Review of an antibody Fv against a Cupriavidus HEPN domain protein

The starting design is an antibody Fv that sits across helices and neighbouring loops of a HEPN domain-containing protein from Cupriavidus.

Starting design: VH: QITLKESGPTLVKPTQTLTLTCTFSGFSLSTEDVILSWIRQPPGKALEWLASIDEDDDKFYNPSLKSRLTVTKDTSKNQVVLTMTNMDPVDTATYYCARLVSIEQAYWGQGTLVTVSS VL: DIQMTQSPSSLSTSVGDRVTITCRASQDVSFLLAWYQQKPGKAPKLLIYDASYLSSGVASRFSGSGSGTDFTFTISSLQPEDVATYFCQQYLNDLLTFGQGTKLEIK

Target: MSVGALEILRCATVIAEAAHGEANFRSAISRSYYAAYHAAHAWHRALPVPGRANGRGDRHETLVSQLYHPGIRCGHPLYGRSIALARMLNRGRVLRLQADYRIGGEIDRAQMRRALANNARIVIRCQEQLDDMGDAMPDALAT

A model of the two together, with the target as the first chain:
């Protein structure tokens, strides 16, 4: 990936701000979800132990399963954060599927705004949590 | 230790508005990414989800009941509040507050029976 | 709206028997399905999450399998304390739905 998740999210935000019709709403949802997926995937890869995949589905379902089933101990500070990210990412995934594949359905501006808010929060929390992981991990490894 | 407890009236008259409060402890909506749900169960019948609210104040409602439901939270009091308008005898049920999005465990309140009758 | 249909609606069997309950979703719910046990007068207790994972503290005789639309819940060897009603629940989206329940009794 030659661009970061924040840059992709800013692109999705520009589309959303200029949006005038359903096709633009769907595009903004799809691009913002891609940013969220990329951020969550990078966050998961930075963990000391990967989560467990359930052996079903595509890349998106696999990442959601891995975040729901952390390999790190349940007492680890990132355990609960992984599960929360899983819930948010799955919400974004379902909204993206509706935007990409339900041609006969109607996607309005409120649904677009809701999806963008969810996906933006994933990106921001993943970036902040990666910074925190860097700060928190060195002491644990030293001891 | 995570606990949830439902409180509110146990008897309401038809057409009145029901307000139920869920008071919880052992976690905080200000520091944790959680979602809280209201579920009801009429005597001898299946569970029916009513509404949910998460840490970001996103709200979700059962579509068949959406016009009658409002869910809100007060993070400082560790409370979530359900309001249901225009109560009818068919709404007689045990009402539960629950935290259902924990992968390893779900947490349920003990439930409160609400009877709707004249 | 995703409808969950359980089968059978009731079941009577003997201690030690294998019990199988099925749940069918009206559309693909991936692995996002839970199984609950509910005894009279009590709140439901989570047994299985994500179709096949045991909740903390749940006995190993309970298991779940399936994905997509067809799910199975199994008790490998029925114990007297397993008399209850069992429900499936999907959580694919934020609009949660429950199966109608299966009442399990001992002969």
């Amino acid at each position: 990936m030659s661009v970061g998740a924040l840059e992709i999210l800013r692109c999705a935000t520009v589309i959303a701000e200029a949006a005038h019709g359903e096709a633009n709403f769907r595009s903004a949802i799809s691009r913002s979800y891609y940013a969220a997926y990329h951020a969550a995937h990078a966050w998961h890869r930075a963990l000391p132990v990967p989560g467990r995949a359930n052996g079903r589905g595509d890349r998106h379902e696999t990442l959601v399963s891995q975040l729901y089933h952390p390999g790190i101990r349940c007492g680890h500070p990132l355990y609960g954060r992984s599960i929360a990210l899983a819930r948010m990412l799955n919400r974004g995934r379902v909204l993206r599927l509706q935007a990409d594949y339900r041609i006969g359905g109607e996607i309005d501006r409120a649904q677009m705004r809701r999806a963008l808010a969810n996906n933006a929060r994933i990106v921001i929390r993943c970036q902040e949590q990666l910074d925190d992981m860097g700060d928190a991990m060195p002491d644990a490894l030293a001891t | 230790q995570i606990t949830l407890k439902e409180s509110g009236p146990t008897l309401v008259k038809p057409t009145q508005t029901l307000t139920l409060t869920c008071t919880f402890s052992g976690f905080s909506l200000s520091t944790e990414d959680v979602i809280l749900s209201w579920i009801r169960q009429p005597p001898g019948k299946a569970l029916e989800w009513l509404a949910s609210i998460d840490e970001d104040d996103d709200k979700f409602y059962n579509p068949s009941l959406k016009s009658r439901l409002t869910v809100t939270k007060d993070t400082s009091k560790n409370q979530v509040v359900l309001t249901m308008t225009n109560m009818d005898p068919v709404d007689t049920a045990t009402y539960y507050c629950a935290r259902l999005v924990s992968i390893e465990q779900a947490y349920w309140g003990q439930g409160t029976l609400v009877t709707v009758s004249s | 709206d995703i409808q969950m249909t359980q089968s059978p609606s009731s079941l009577s069997t003997s201690v030690g028997d294998r019990v199988t309950i099925t749940c069918r979703a009206s559309q693909d719910v991936s692995f996002l399905l839970a199984w609950y046990q509910q005894k009279p007068g009590k709140a439901p207790k989570l047994l299985i999450y994500d179709a096949s994972y045991l909740s903390s503290g749940v006995a190993s005789r309970f298991s779940g399998s399936g994905s997509g639309t067809d799910f199975t819940f199994t008790i490998s060897s029925l114990q007297p304390e397993d008399v209850a009603t069992y429900f499936c629940q999907q959580y694919l989206n934020d609009l949660l739905t429950f199966g109608q329940g299966t009442k399990l009794e001992i002969k």

Antibody residues carry H: for heavy or L: for light and are numbered sequentially along each chain; target residues have no prefix. All structures and binding effects here come from computation, not experiment.

The heavy chain faces an arginine-rich surface. H:D33 forms a salt bridge with R125, H:E55 with R87 and R125, and H:D56 with R121 and R125, while H:I103 rests against Y68, H69 and I83. In the light chain, L:F31 lies on N54, V64 and S65, L:S30 hydrogen bonds to E61, L:D50 to H69, and L:D94 pairs with R91.

The first design makes the framework mutation L:Y49R and comes out about level with the start in the prediction. The tyrosine only grazes H69, and the arginine does little more with Y68 and H69. H:E55 loses its salt bridge to R87 at no evident cost. The start remains the working design.

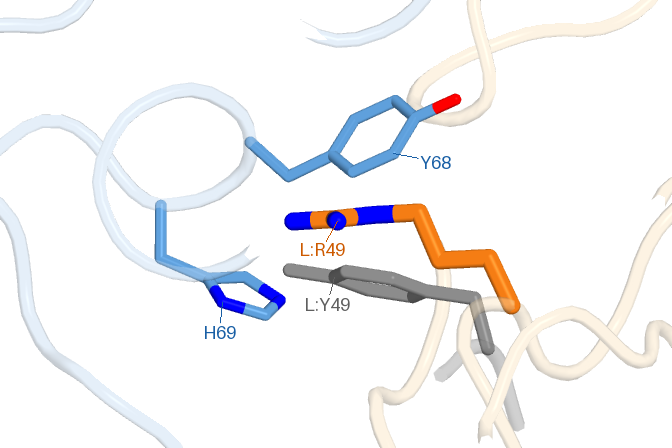
L:Y49R beside Y68 and H69, with the old side chain gray, the new one orange and target residues blue. In every panel, a dashed line is a polar contact in that particular model; the text counts only contacts that most of the models share.

H:E55D, in CDR-H2, comes out behind and is dropped. The glutamate bridges R87 and R125, but the aspartate variant cannot be placed reliably on the target. Since the charge is unchanged, shorter reach is a plausible cause, though there are no new contacts to confirm it.

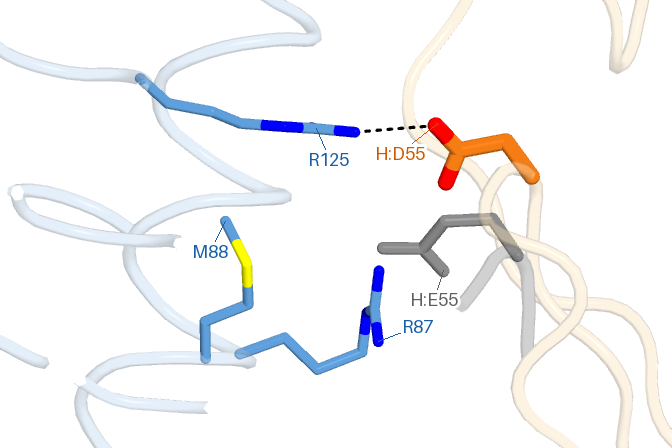
H:E55D with target R87, M88 and R125.

With H:D33G, in CDR-H1, the design comes out far ahead and becomes the working design. The aspartate lies on A84 and pairs with R125, whereas glycine merely brushes G80, I83 and A84. Neighbouring H:E32 gains a salt bridge to R81 and L:Y49 a hydrogen bond to R52, though some packing on R121 and R56 is lost. Removing the side chain probably lets the loop settle better against the helix.

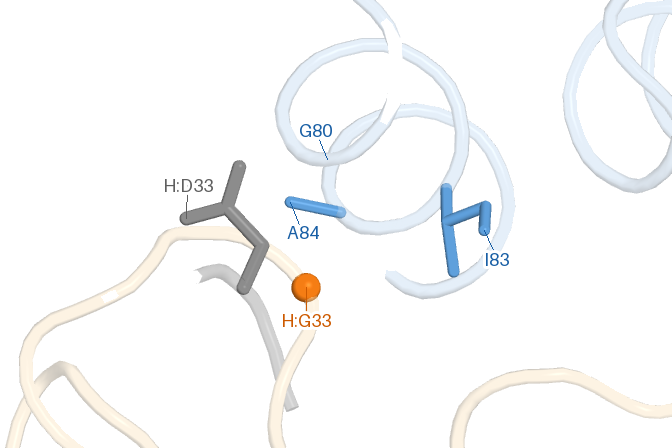
H:D33G with target G80, I83 and A84, the old binder superimposed on the new pose.

L:Y53R, in CDR-L2, leaves the prediction about where it was and is not kept. A ring resting on R52 becomes a positive charge close to that arginine. Repulsion might be expected, and the contacts do not explain why no penalty appears.

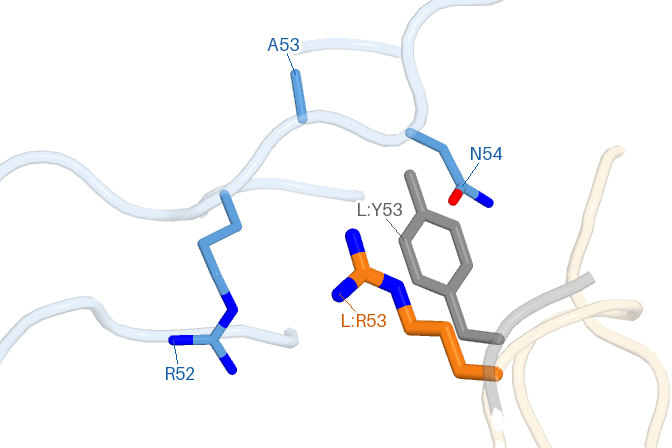
L:Y53R with target R52, A53 and N54.

A design combining H:E32R, H:D54S and H:I103L, one in each heavy CDR, falls far behind and is discarded. In the working design these positions pair with R81, pair with R87 and lean on Y68, respectively; the variant has no dependable pose. Removing two acids and adding a base probably suits this positive surface poorly, but no mutation can be singled out.

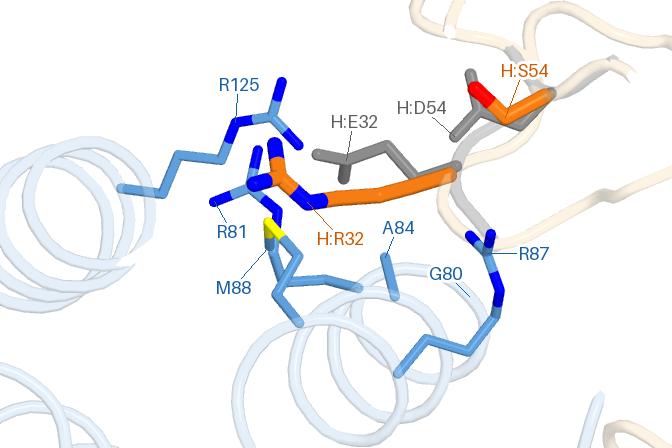
H:E32R and H:D54S superimposed on the earlier pose, with target G80, R81, A84 and R87.

H:L29F, H:E32D and H:G33D, all in CDR-H1, together come out behind and are set aside. Position H:29 makes no lasting contact either way. H:D32 lets go of G80 and R81, while the restored H:D33 takes them over and pairs with R81 and R125. H:D54 loses its bridge to R87. The result fits a preference for glycine at H:33, even over new salt bridges, although the other mutations may contribute.

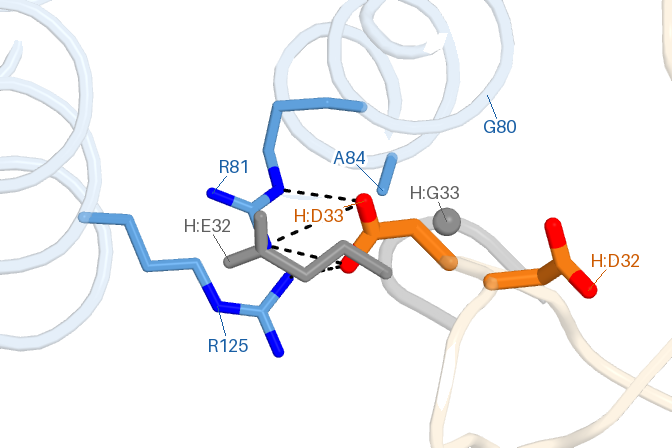
H:G33D and H:E32D with target G80, R81, A84 and R125, the old binder superimposed on the new pose.

H:E55W, in CDR-H2, comes out ahead in the prediction and joins the working design. By this stage the glutamate only skims A84, R87 and R125. Tryptophan lies against A84, R87 and M88, where its broad ring likely suits the nonpolar side chains and the long stem of the arginine. Around it, the H:G33 backbone gains a hydrogen bond to R87, H:D54 switches from R87 to R91, and H:D58 also pairs with R91.

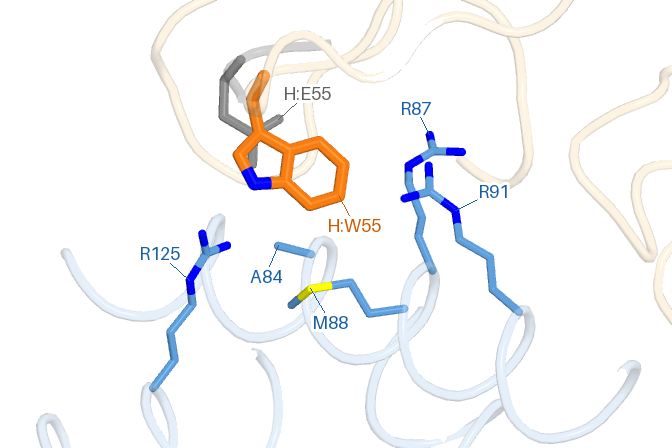
H:E55W with target A84, R87, M88, R91 and R125.

In CDR-H3, H:S102P puts the design behind, so serine stays. Proline keeps the contact with Y68 and adds I83, but cannot make the serine's hydrogen bond to R87. H:G33 and H:W55 also lose their hold on R87, and H:D54 its bridge to R91. Disturbing this network seems to outweigh new bridges from H:E32 to R125 and L:D94 to R87.

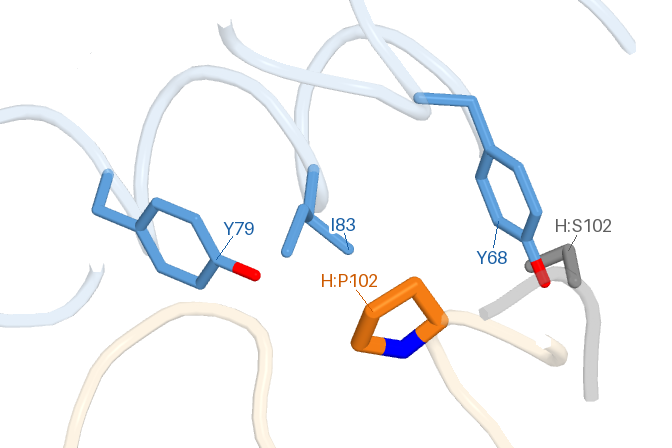
H:S102P with target Y68, Y79 and I83, the old binder superimposed on the new pose.

L:S30V and L:L32N in CDR-L1, with L:S52F in CDR-L2, come out behind and are not adopted. Valine still meets E61 but lacks the hydroxyl to hydrogen bond with it, and asparagine largely gives up the leucine's contact with Y68. L:L92 also leaves V94. The phenylalanine newly reaches N54, apparently too little to compensate.

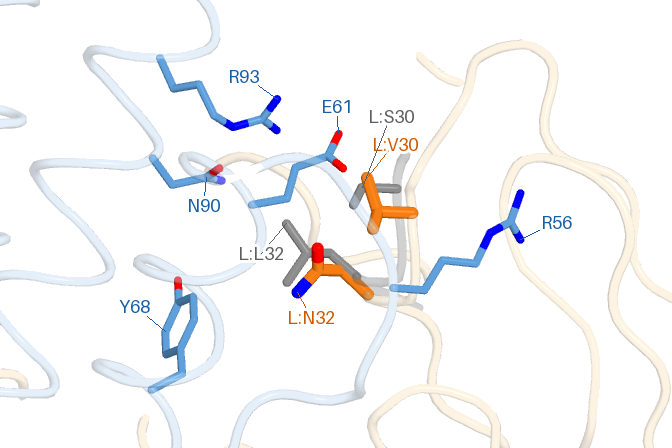
L:S30V and L:L32N with target R56, E61, Y68, N90 and R93.

The prediction places H:W55V with L:F31Q and L:D50N far behind, and the working design stands. Valine loses the tryptophan's contacts with A84, R87 and M88, and the links from H:G33 to R87 and from H:D54 and H:D58 to R91 disappear. Glutamine keeps only N54 of the patch the phenylalanine covers, while asparagine moves the L:50 hydrogen bond from H69 to S65. Losing two aromatic rings probably matters, in unknown shares.

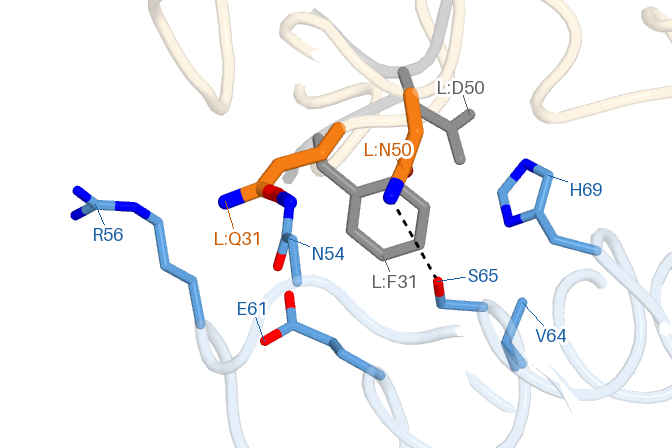
L:F31Q and L:D50N with target N54, E61, V64, S65 and H69.

Combining H:D56L and H:F60E in CDR-H2 with L:S52L leaves the design far behind, and none is kept. H:L56 touches R121 but cannot replace the salt bridges to R121 and R125. H:E60 fails to engage R91 as the phenylalanine does, despite its complementary charge, and L:L52 scarcely reaches R56. H:G33 and H:W55 lose R87 as well, suggesting wider disruption of the heavy chain's fit.

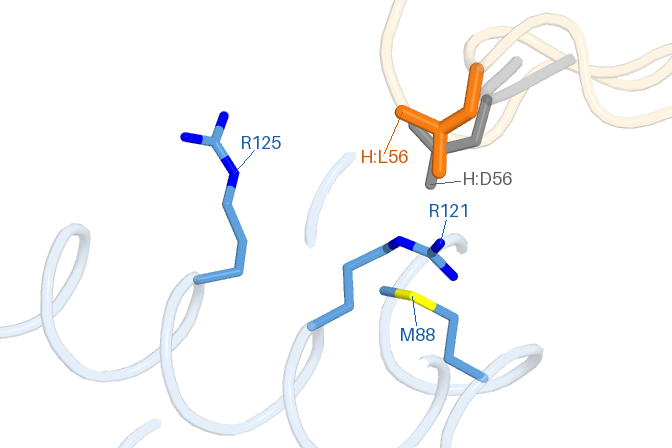
H:D56L with target M88, R121 and R125.

H:E32D and H:I35V in CDR-H1, with H:I103P in CDR-H3, come out ahead, and all three enter the working design. H:D32 lies against G80 and R81 without the glutamate's salt bridge, and H:V35 keeps the contact with R87. The isoleucine at H:103 has by now no consistent contact, whereas proline nestles against Y68, H69 and I83. That packing may outweigh the loss of light-chain contacts with Y68 and R56, but proline is not tested alone.

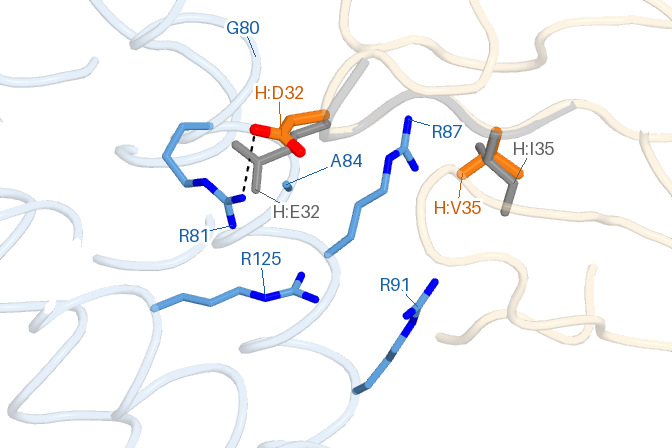
H:E32D and H:I35V with target G80, R81, A84 and R87.

The framework mutation L:Y49F comes out about even and is not carried forward. Removing the hydroxyl costs the hydrogen bond to R52, while the ring stays on H69. New hydrogen bonds from L:D50 to N54 and from the H:V101 backbone to Y68 may offset the loss.

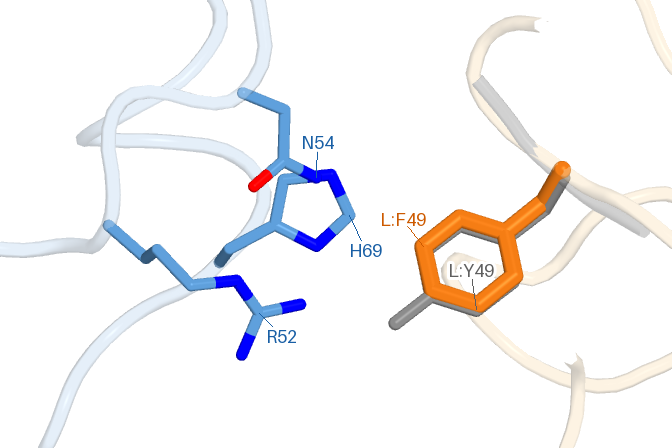
L:Y49F with target R52, N54 and H69.

A design carrying H:D58S, H:V101I and L:S30G falls behind and is dropped. Serine in CDR-H2 forfeits the salt bridges to R91 and R121, and glycine in CDR-L1 loses the hydrogen bond to E61. In CDR-H3, H:I101 gains a backbone hydrogen bond to R87, which the valine only brushes, but the polar losses probably count for more.

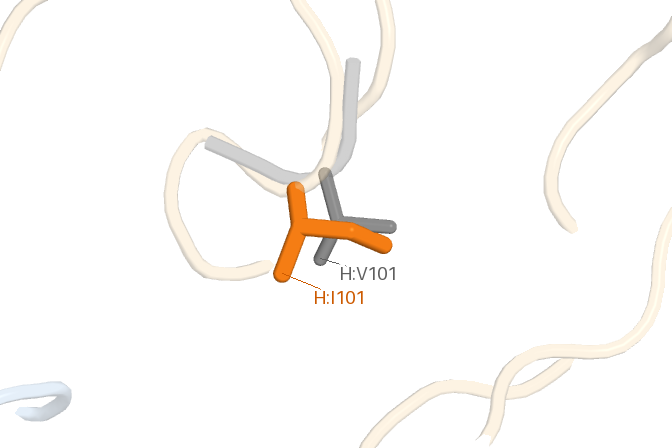
H:V101I, with no target residue near enough to draw.

H:E104T, in CDR-H3, makes little difference to the prediction, so glutamate stays. The glutamate pairs with R52 and hydrogen bonds to H69, whereas threonine hardly meets H69, and H:P103 loses that contact too. Either these interactions contribute little, or a new H:V101 backbone hydrogen bond to Y68 compensates.

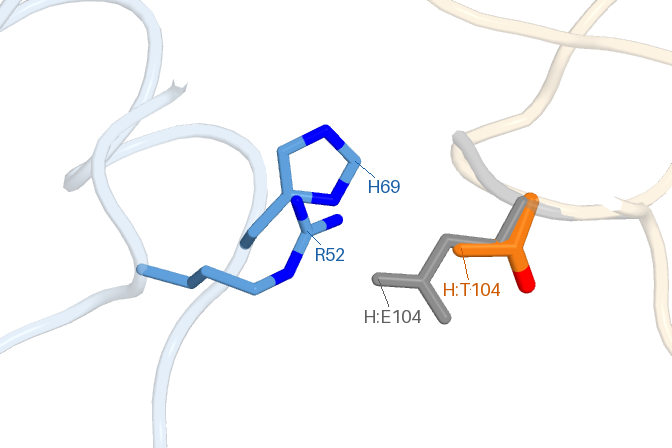
H:E104T with target R52 and H69.

With H:G33L, H:D58Y and H:E104Y, the design comes out far behind and is rejected. The pose shifts, and H:L33 lacks the glycine's backbone bond to R87. H:Y58 trades the bridges to R91 and R121 for contact with R114, while H:Y104 leaves R52 and H69 for Y79. H:D32 and H:V35 also lose their packing. Crowding at H:33 and the loss of two acids are both plausible causes.

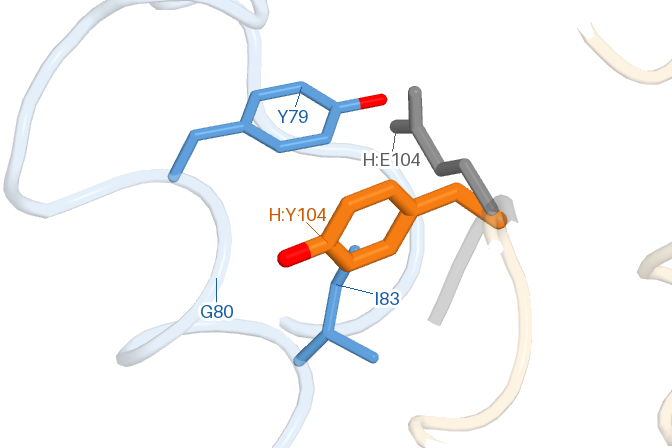
H:E104Y with target Y79, G80 and I83, the old binder superimposed on the new pose.

H:D32Y, H:V35Y and H:E104Q together land far behind, leaving the working design unchanged. H:Y32 adds A84 to its contacts with G80 and R81, and H:Y35 adds a hydrogen bond to R87. Glutamine loses the bonds to R52 and H69, but threonine gives those up without penalty. The contacts do not explain so large a drop; added bulk and reduced negative charge may be involved.

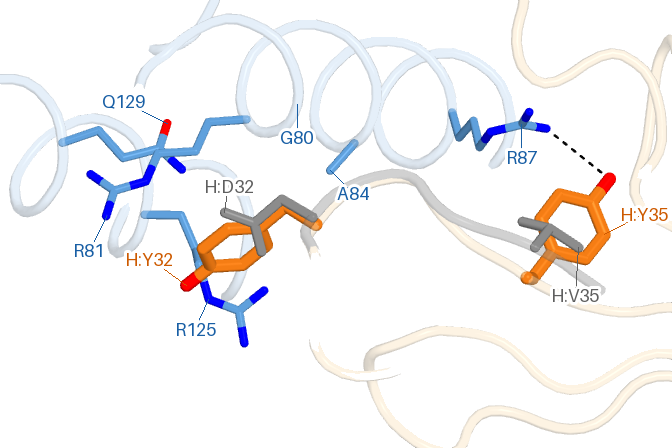
H:D32Y and H:V35Y with target G80, R81, A84 and R87.

The best design overall carries H:E32D, H:D33G, H:I35V, H:E55W and H:I103P, with the light chain unchanged. It comes out far ahead of the start in the prediction, with a confidently modelled interface.

Final design: VH: QITLKESGPTLVKPTQTLTLTCTFSGFSLSTDGVVLSWIRQPPGKALEWLASIDWDDDKFYNPSLKSRLTVTKDTSKNQVVLTMTNMDPVDTATYYCARLVSPEQAYWGQGTLVTVSS VL: DIQMTQSPSSLSTSVGDRVTITCRASQDVSFLLAWYQQKPGKAPKLLIYDASYLSSGVASRFSGSGSGTDFTFTISSLQPEDVATYFCQQYLNDLLTFGQGTKLEIK

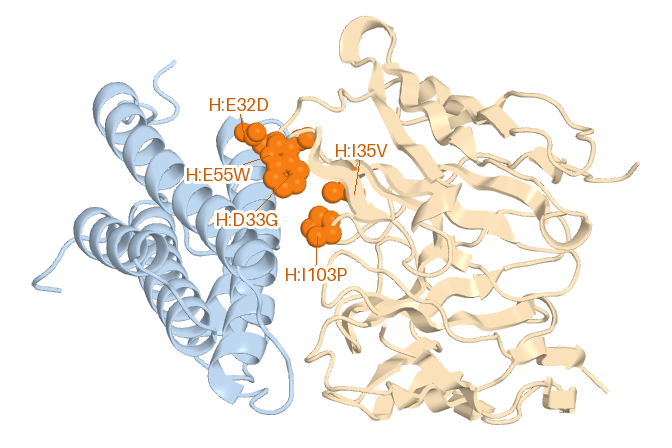
The whole final complex, with the target pale blue, the binder pale orange and side chains that differ from the start as orange spheres.

Against this target, the predictions favor a close fit around A84, R87 and M88, bordered by acids. The clearest preferences, each shown by a single mutation, are glycine at H:33, whose backbone bonds to R87, and tryptophan at H:55. Serine is also preferred to proline at H:102.

Evidence from combined mutations is less direct. It favors aspartates at H:54, H:56 and H:58 facing R91, R121 and R125, a phenylalanine at H:60 on R91, and the compact set of H:D32, H:V35 and H:P103, the proline meeting Y68, H69 and I83. On the light chain it favors a hydroxyl at L:30 for E61, an aromatic ring at L:31 and aspartate at L:50 for H69. L:49 and L:53 tolerate the substitutions tried, as H:104 does threonine. The predictions argue against a side chain at H:33, a short one at H:55, paired tyrosines at H:32 and H:35, and stripping the aspartates from CDR-H2.